Side-chain swaps in a minibinder against a Microbacterium BetI-type repressor domain

The target is a BetI-type transcriptional repressor C-terminal domain-containing protein from Microbacterium: MTTAADDVLQLGIVERNLDRRELVRMFSIVSAEATDPGHEAHDWLRQRYARVIADYAGAIAADRAAGRIDPPVGDDTALAALVITGWEGVQIRWLADDSDPVAAMSLLLSSALRPRAA

The starting design is a 63-residue minibinder: ITKEQYELLKKSKKELKKELKELDEAVESKSDPEKPSPVELFILKFRITDGIDFTEFMLKKYQ

Structure prediction before any mutation:
Amino acid sequence: MTTAADDVLQLGIVERNLDRRELVRMFSIVSAEATDPGHEAHDWLRQRYARVIADYAGAIAADRAAGRIDPPVGDDTALAALVITGWEGVQIRWLADDSDPVAAMSLLLSSALRPRAA
Amino acid sequence: ITKEQYELLKKSKKELKKELKELDEAVESKSDPEKPSPVELFILKFRITDGIDFTEFMLKKYQ
């Protein structure tokens, strides 16, 4: 997380995705049902997690190597999984009680990845 | 799924692809020191690309 115009872009994109409330609700319901191995979306869900976690772990590794972040944990795959699954929880809570998903996500990212000041 | 949900999936996919193009253009317009880092870029794009992947899966399943 930087302090430049990119922080505004990140927050703007997060807010735009949350404006898609009905799509997020559908995704959340299907994902919860797909935890059952017999569900028709089960394999899609497993493959989606594998792909997204691997991609984000790669991005974390690059920023770590460049010194842009200083995460307290050395396992980049675990950090990626934490952020992705934490975001999913933030969305579910937002759907349930209109909590502030941007504030929750900012706390998660700053705590898990510890961005260095620009 | 309902007819309304199917139409929502189609509309959402189209809108998400437009958003992705707009984001890519905005990122390309930045000078190098202001371009997002790999982590920042992933965060910016994640829900857009994940939403596209989800809508594509659902539309294929219920076509």

The site is mostly helical. It combines nonpolar and aromatic target residues, including L23, M26, W44, Y56 and W87, with charged ones such as R16, R20, R48 and D63. The binder covers it with two helices joined by a loop. All structures and binding effects here are computed, not measured, and may be mistaken.

Design 1. E34→Y changes a binder loop residue that has no lasting contact with the target. Predicted recognition of the target equals that of the running best, here the starting design. Tyrosine finds no partner either, and binder L16 loses its contact with target R20.

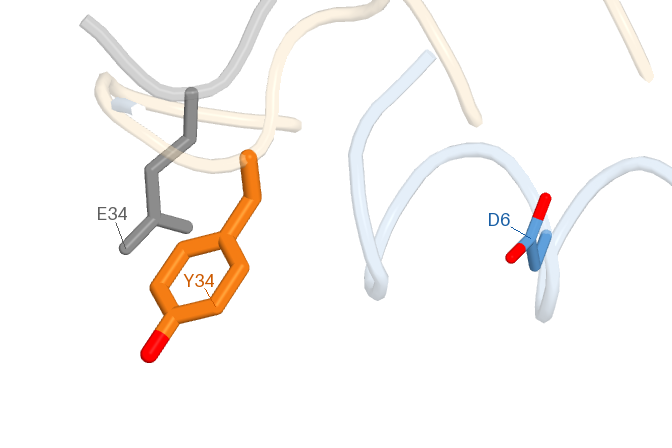
E34→Y near target D6, with the old side chain in gray, the new one in orange and target residues in blue. Dashes in these pictures mark polar contacts in a single prediction; a bond that most other predictions lack is treated as absent in the text.

Design 2. I43→Q changes a helix 2 residue that rests against target Y56 and L109. Predicted binding is enhanced, and this becomes the running best. Glutamine keeps both contacts and adds a hydrogen bond to Y56, although binder P38 and V39 lose contact with target D63 and Y56, respectively. The gain probably comes from giving the tyrosine a polar partner while preserving the packing.

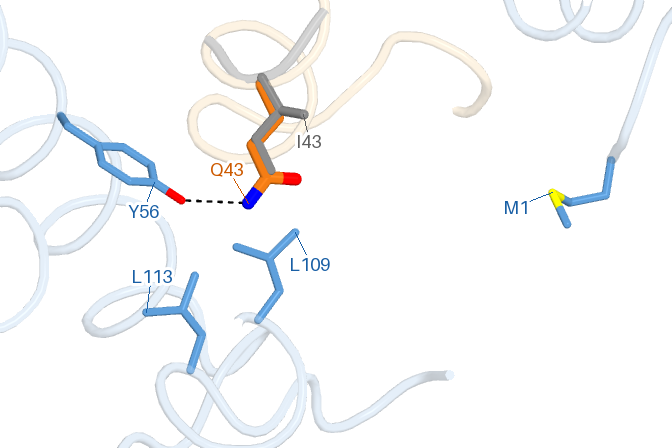
I43→Q with target M1, Y56, L109 and L113.

Design 3. M58→F replaces a helix 2 methionine lying against target V30. Predicted affinity is lower than for the running best. Phenylalanine still meets V30, so the contacts do not explain the loss. A rigid ring may fit this spot less well than a flexible chain.

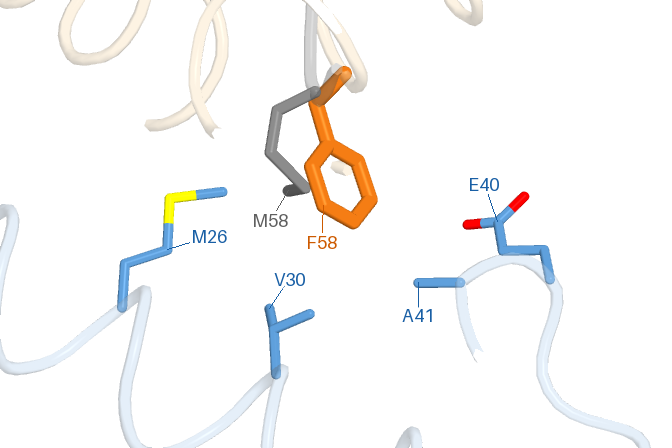
M58→F with target M26, V30, E40 and A41.

Design 4. L44→M alters a helix 2 residue that only grazes target I13. The resulting binder is expected to be about as tight as the running best. Methionine holds no steady contact, which suggests that the original touch contributes little.

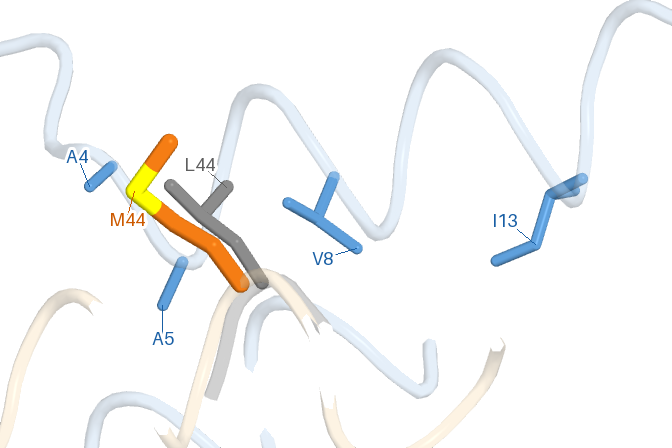
L44→M with target A4, A5, V8 and I13.

Design 5. E34→R reverses the charge of the loop glutamate that has no target partner. The swap doesn't appreciably move predicted binding. Arginine reaches target M1, but a contact with the end of a chain, which is often mobile, is probably worth little.

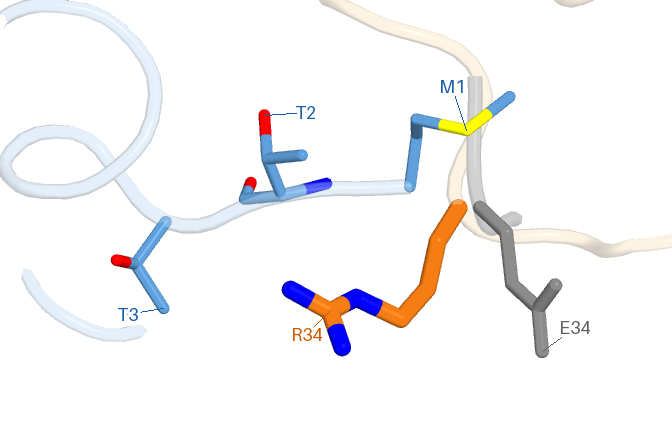
E34→R with target M1, T2 and T3.

Design 6. R47→H replaces a helix 2 arginine that hydrogen-bonds to target N17 and leans on R16, close to the like charges of target R16 and R20. Modelled recognition matches that of the running best. Histidine only brushes target G12 and R20. Relief from repulsion may be offset by the lost hydrogen bond and packing.

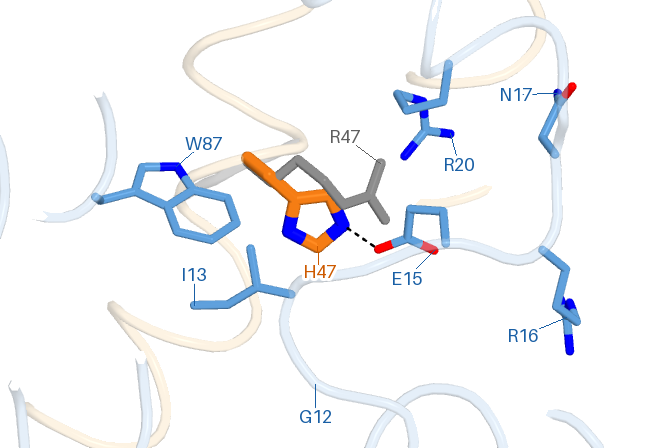
R47→H with target G12, I13, R16, N17 and R20.

Design 7. K30→M changes a loop lysine in faint contact with target A5. Predicted binding is preserved. Methionine sits more firmly against A5 and binder P38 regains target D63, while binder Q43 loses its packing with target Y56. These small changes may cancel.

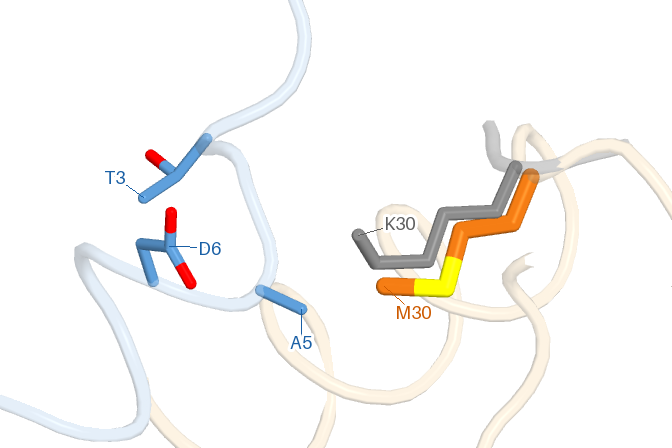
K30→M with target T3, A5 and D6.

Design 8. K30→R keeps the positive charge on the same loop residue beside target A5. Computed affinity is similar to that of the running best. Arginine also settles against A5, while binder P38 meets target D63 and binder R47 meets target W87. Charged or neutral, a closer contact with this alanine seems to add little.

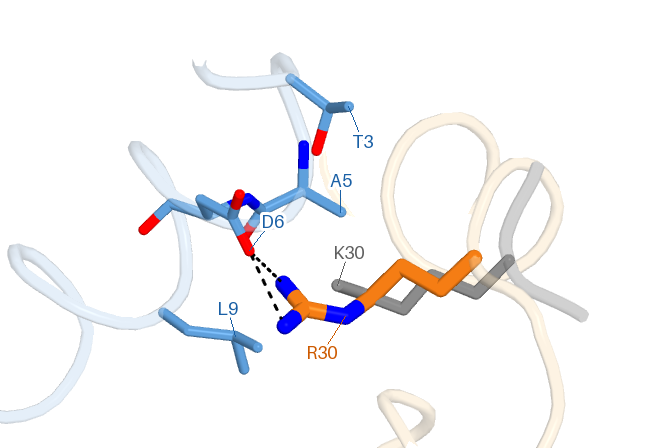
K30→R with target T3, A5, D6 and L9.

Design 9. F46→Y adds a hydroxyl to the helix 2 ring that lies against target V52 and W87. This binder is predicted to be as tight as the running best. Tyrosine keeps both contacts and hydrogen-bonds to target R48. In helix 1, L8 and K11 engage target D19, K11 through a salt bridge, while E15 loses its bridge to target R20. The new hydrogen bond may only repay the cost of taking the hydroxyl out of water.

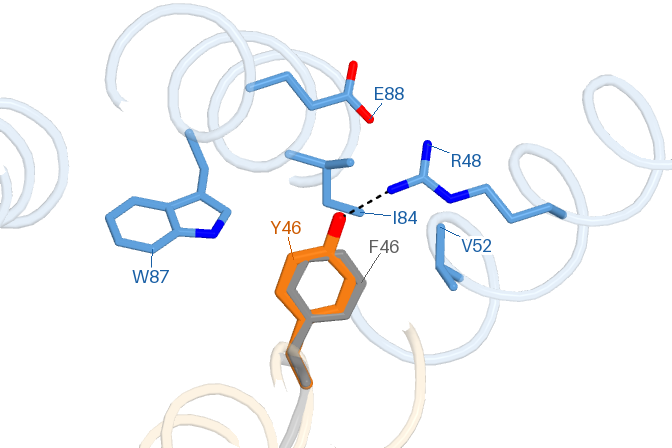
F46→Y with target R48, V52, I84, W87 and E88.

Design 10. E22→Q neutralizes a helix 1 glutamate with no stable target contact. Predicted binding stays about where it was. Glutamine is equally unengaged, and binder L8 and K11 again meet target D19. That pairing appears with unrelated swaps, so it may reflect small variations in how helix 1 sits.

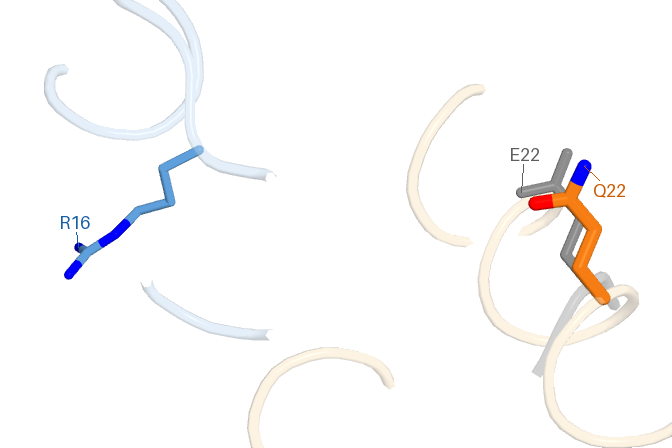
E22→Q near target R16.

Design 11. Q43→D puts a shorter, charged side chain in place of the glutamine that hydrogen-bonds to target Y56 and touches Y56 and L109. Predicted recognition is level with the running best, so glutamine stays. Aspartate retains these interactions, while binder P38 regains target D63 and binder E15 nears the like-charged target D19. The result supports the inference that a hydrogen bond to Y56 matters more than which side chain supplies it.

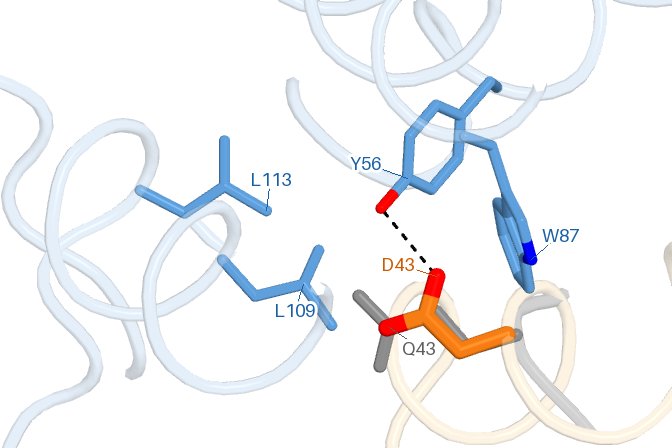
Q43→D with target Y56, W87, L109 and L113.

Design 12. D24→E lengthens a helix 1 residue that does not engage the target. Modelled binding is preserved. Glutamate stays clear too, so little change is unsurprising. Binder K11 forms a salt bridge with target D19, while binder E15 loses its bridge to target R20 and approaches D19.

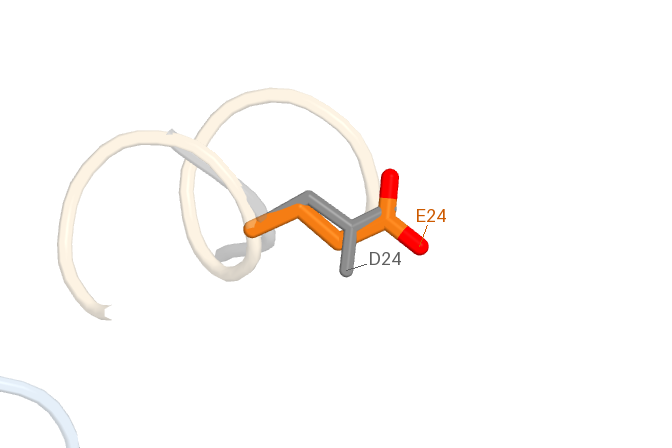
D24→E, with no target residue close enough to be drawn.

Design 13. L16→R changes the helix 1 leucine that rests against target R20. Expected affinity is lower than for the running best. The new arginine sits near target R16 and R20, and repulsion is the likely cause. Binder E15 loses its bridge to R20, and binder F54 and T55 come away from target L23. New contacts from binder L8 and K11 apparently do not compensate.

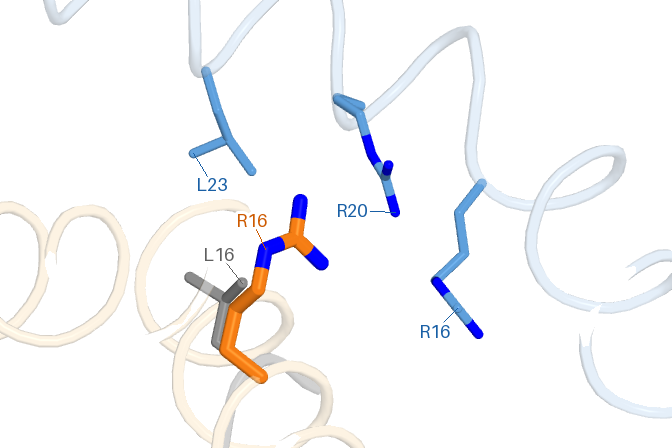
Binder L16→R with target R16, R20 and L23.

Design 14. R47→P returns to the helix 2 arginine that hydrogen-bonds to target N17 and lies near target R16 and R20. The result is predicted to bind more tightly and becomes the running best, carrying Q43 forward. Proline nestles against target I13, binder Q43 and F46 now reach I13 too, and binder F42 meets target I84. Histidine also removed the arginine without a gain, so the closer packing is the likelier explanation. Proline often bends a helix, which may help here.

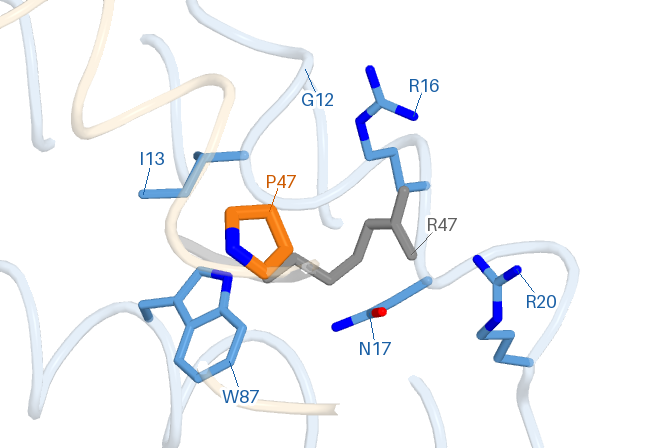
R47→P with target G12, I13, R16, N17, R20 and W87.

Design 15. L23→F enlarges a helix 1 residue of the binder that just skims target R16. The swap has no clear effect on predicted binding. The ring reaches target V8 and L9, but this nonpolar contact at the edge of the site appears to be of little value.

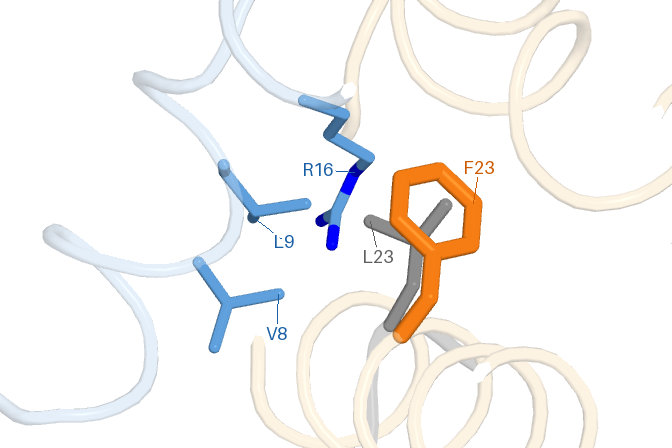
Binder L23→F with target V8, L9 and R16.

Design 16. F42→P replaces the helix 2 ring that lies against target D55, Y56 and I84. Predicted recognition is far poorer than in the running best. Proline keeps only Y56, and the binder shifts on the target. Binder S37, P38 and E15 lose target R68, A59 and R20, respectively, though binder K11 gains a bridge to target D19. Losing the large ring probably removes an anchor, and proline may also distort the helix.

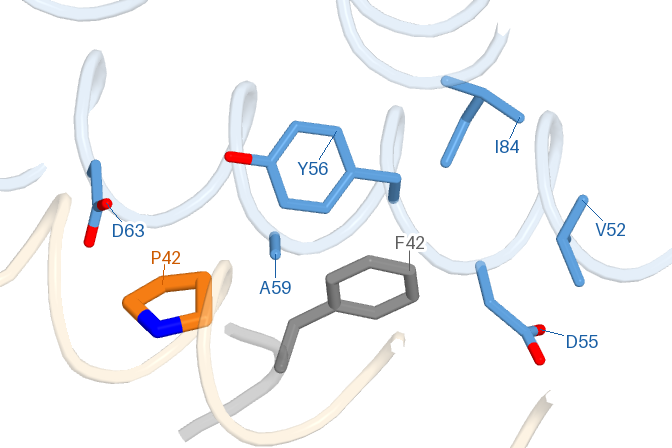
F42→P with target V52, D55, Y56, A59, D63 and I84.

Design 17. V39→I enlarges a residue near the start of helix 2 that touches target A59, I60 and D63 and makes a backbone hydrogen bond to D63. Computed binding is preserved. Isoleucine keeps all of this and reaches target Y56, I69 and L113, while binder L44 meets target L11. The contacts do not explain why the extra packing brings no gain.

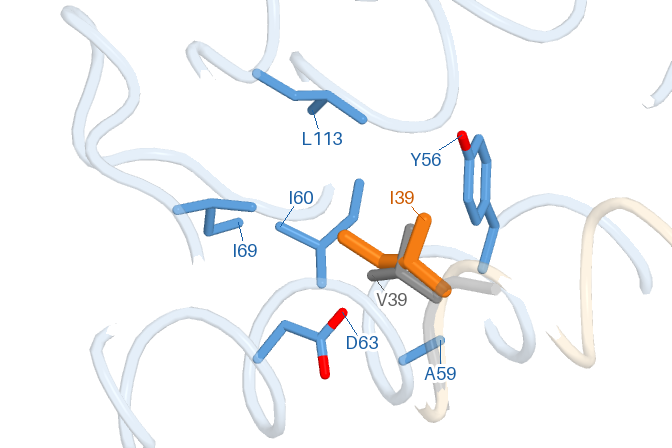
V39→I with target Y56, A59, I60, D63, I69 and L113.

Design 18. F46→L removes the helix 2 ring that sits among target I13, V52, I84 and W87. Predicted affinity is similar to that of the running best. Leucine keeps all but I84, while binder P47 gains target R16 and binder Q43 loses target I13. Taken with the tyrosine result, this suggests that the position needs nonpolar bulk but not necessarily a ring.

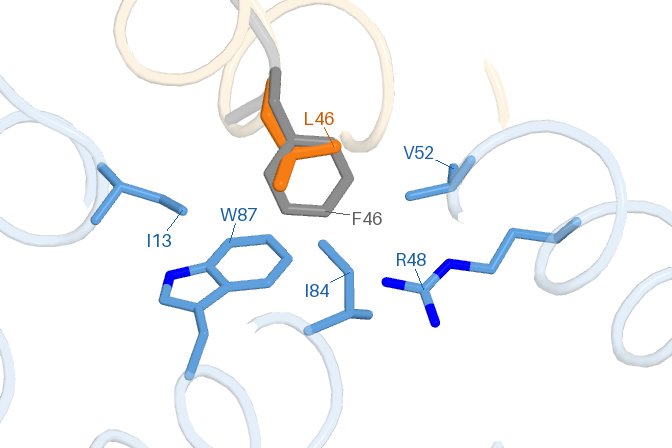
F46→L with target I13, R48, V52, I84 and W87.

The best design overall is design 14, which carries I43→Q/R47→P. It is predicted to bind far better than the starting design, and its interface is modelled with confidence.

Its sequence is: ITKEQYELLKKSKKELKKELKELDEAVESKSDPEKPSPVELFQLKFPITDGIDFTEFMLKKYQ

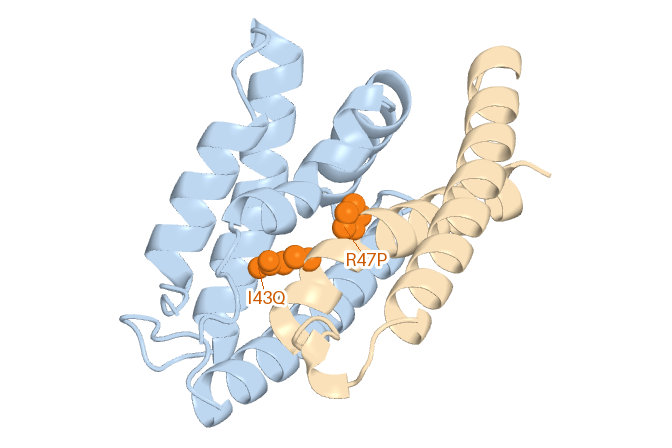
The final complex, with the target in pale blue, the binder in pale orange and the side chains that differ from the start as orange spheres.

The predictions favor a binder whose helix 2 carries most of the interface. Position 42 is best left as a large ring against target D55, Y56 and I84. Position 43 favors a side chain that hydrogen-bonds to target Y56, either glutamine or aspartate, and position 47 favors proline against target I13. Valine or isoleucine serves at 39, phenylalanine, tyrosine or leucine at 46, and methionine is preferred to phenylalanine at 58.

Other modelled contacts are untested by swaps. Binder F54 lies among target L23, M26, F27, V30 and W44, and binder F57 meets target A41 and W44. Binder D50 and D53 pair with target R48 and R51, and binder E15 and E19 face the target's R16 and R20 patch.

The predictions argue against proline at 42 and against a positive charge at binder position 16, where leucine suits the neighboring arginines better. The swaps tried at binder positions 22, 23, 24, 30, 34 and 44 bring no predicted gain, even when they add contacts.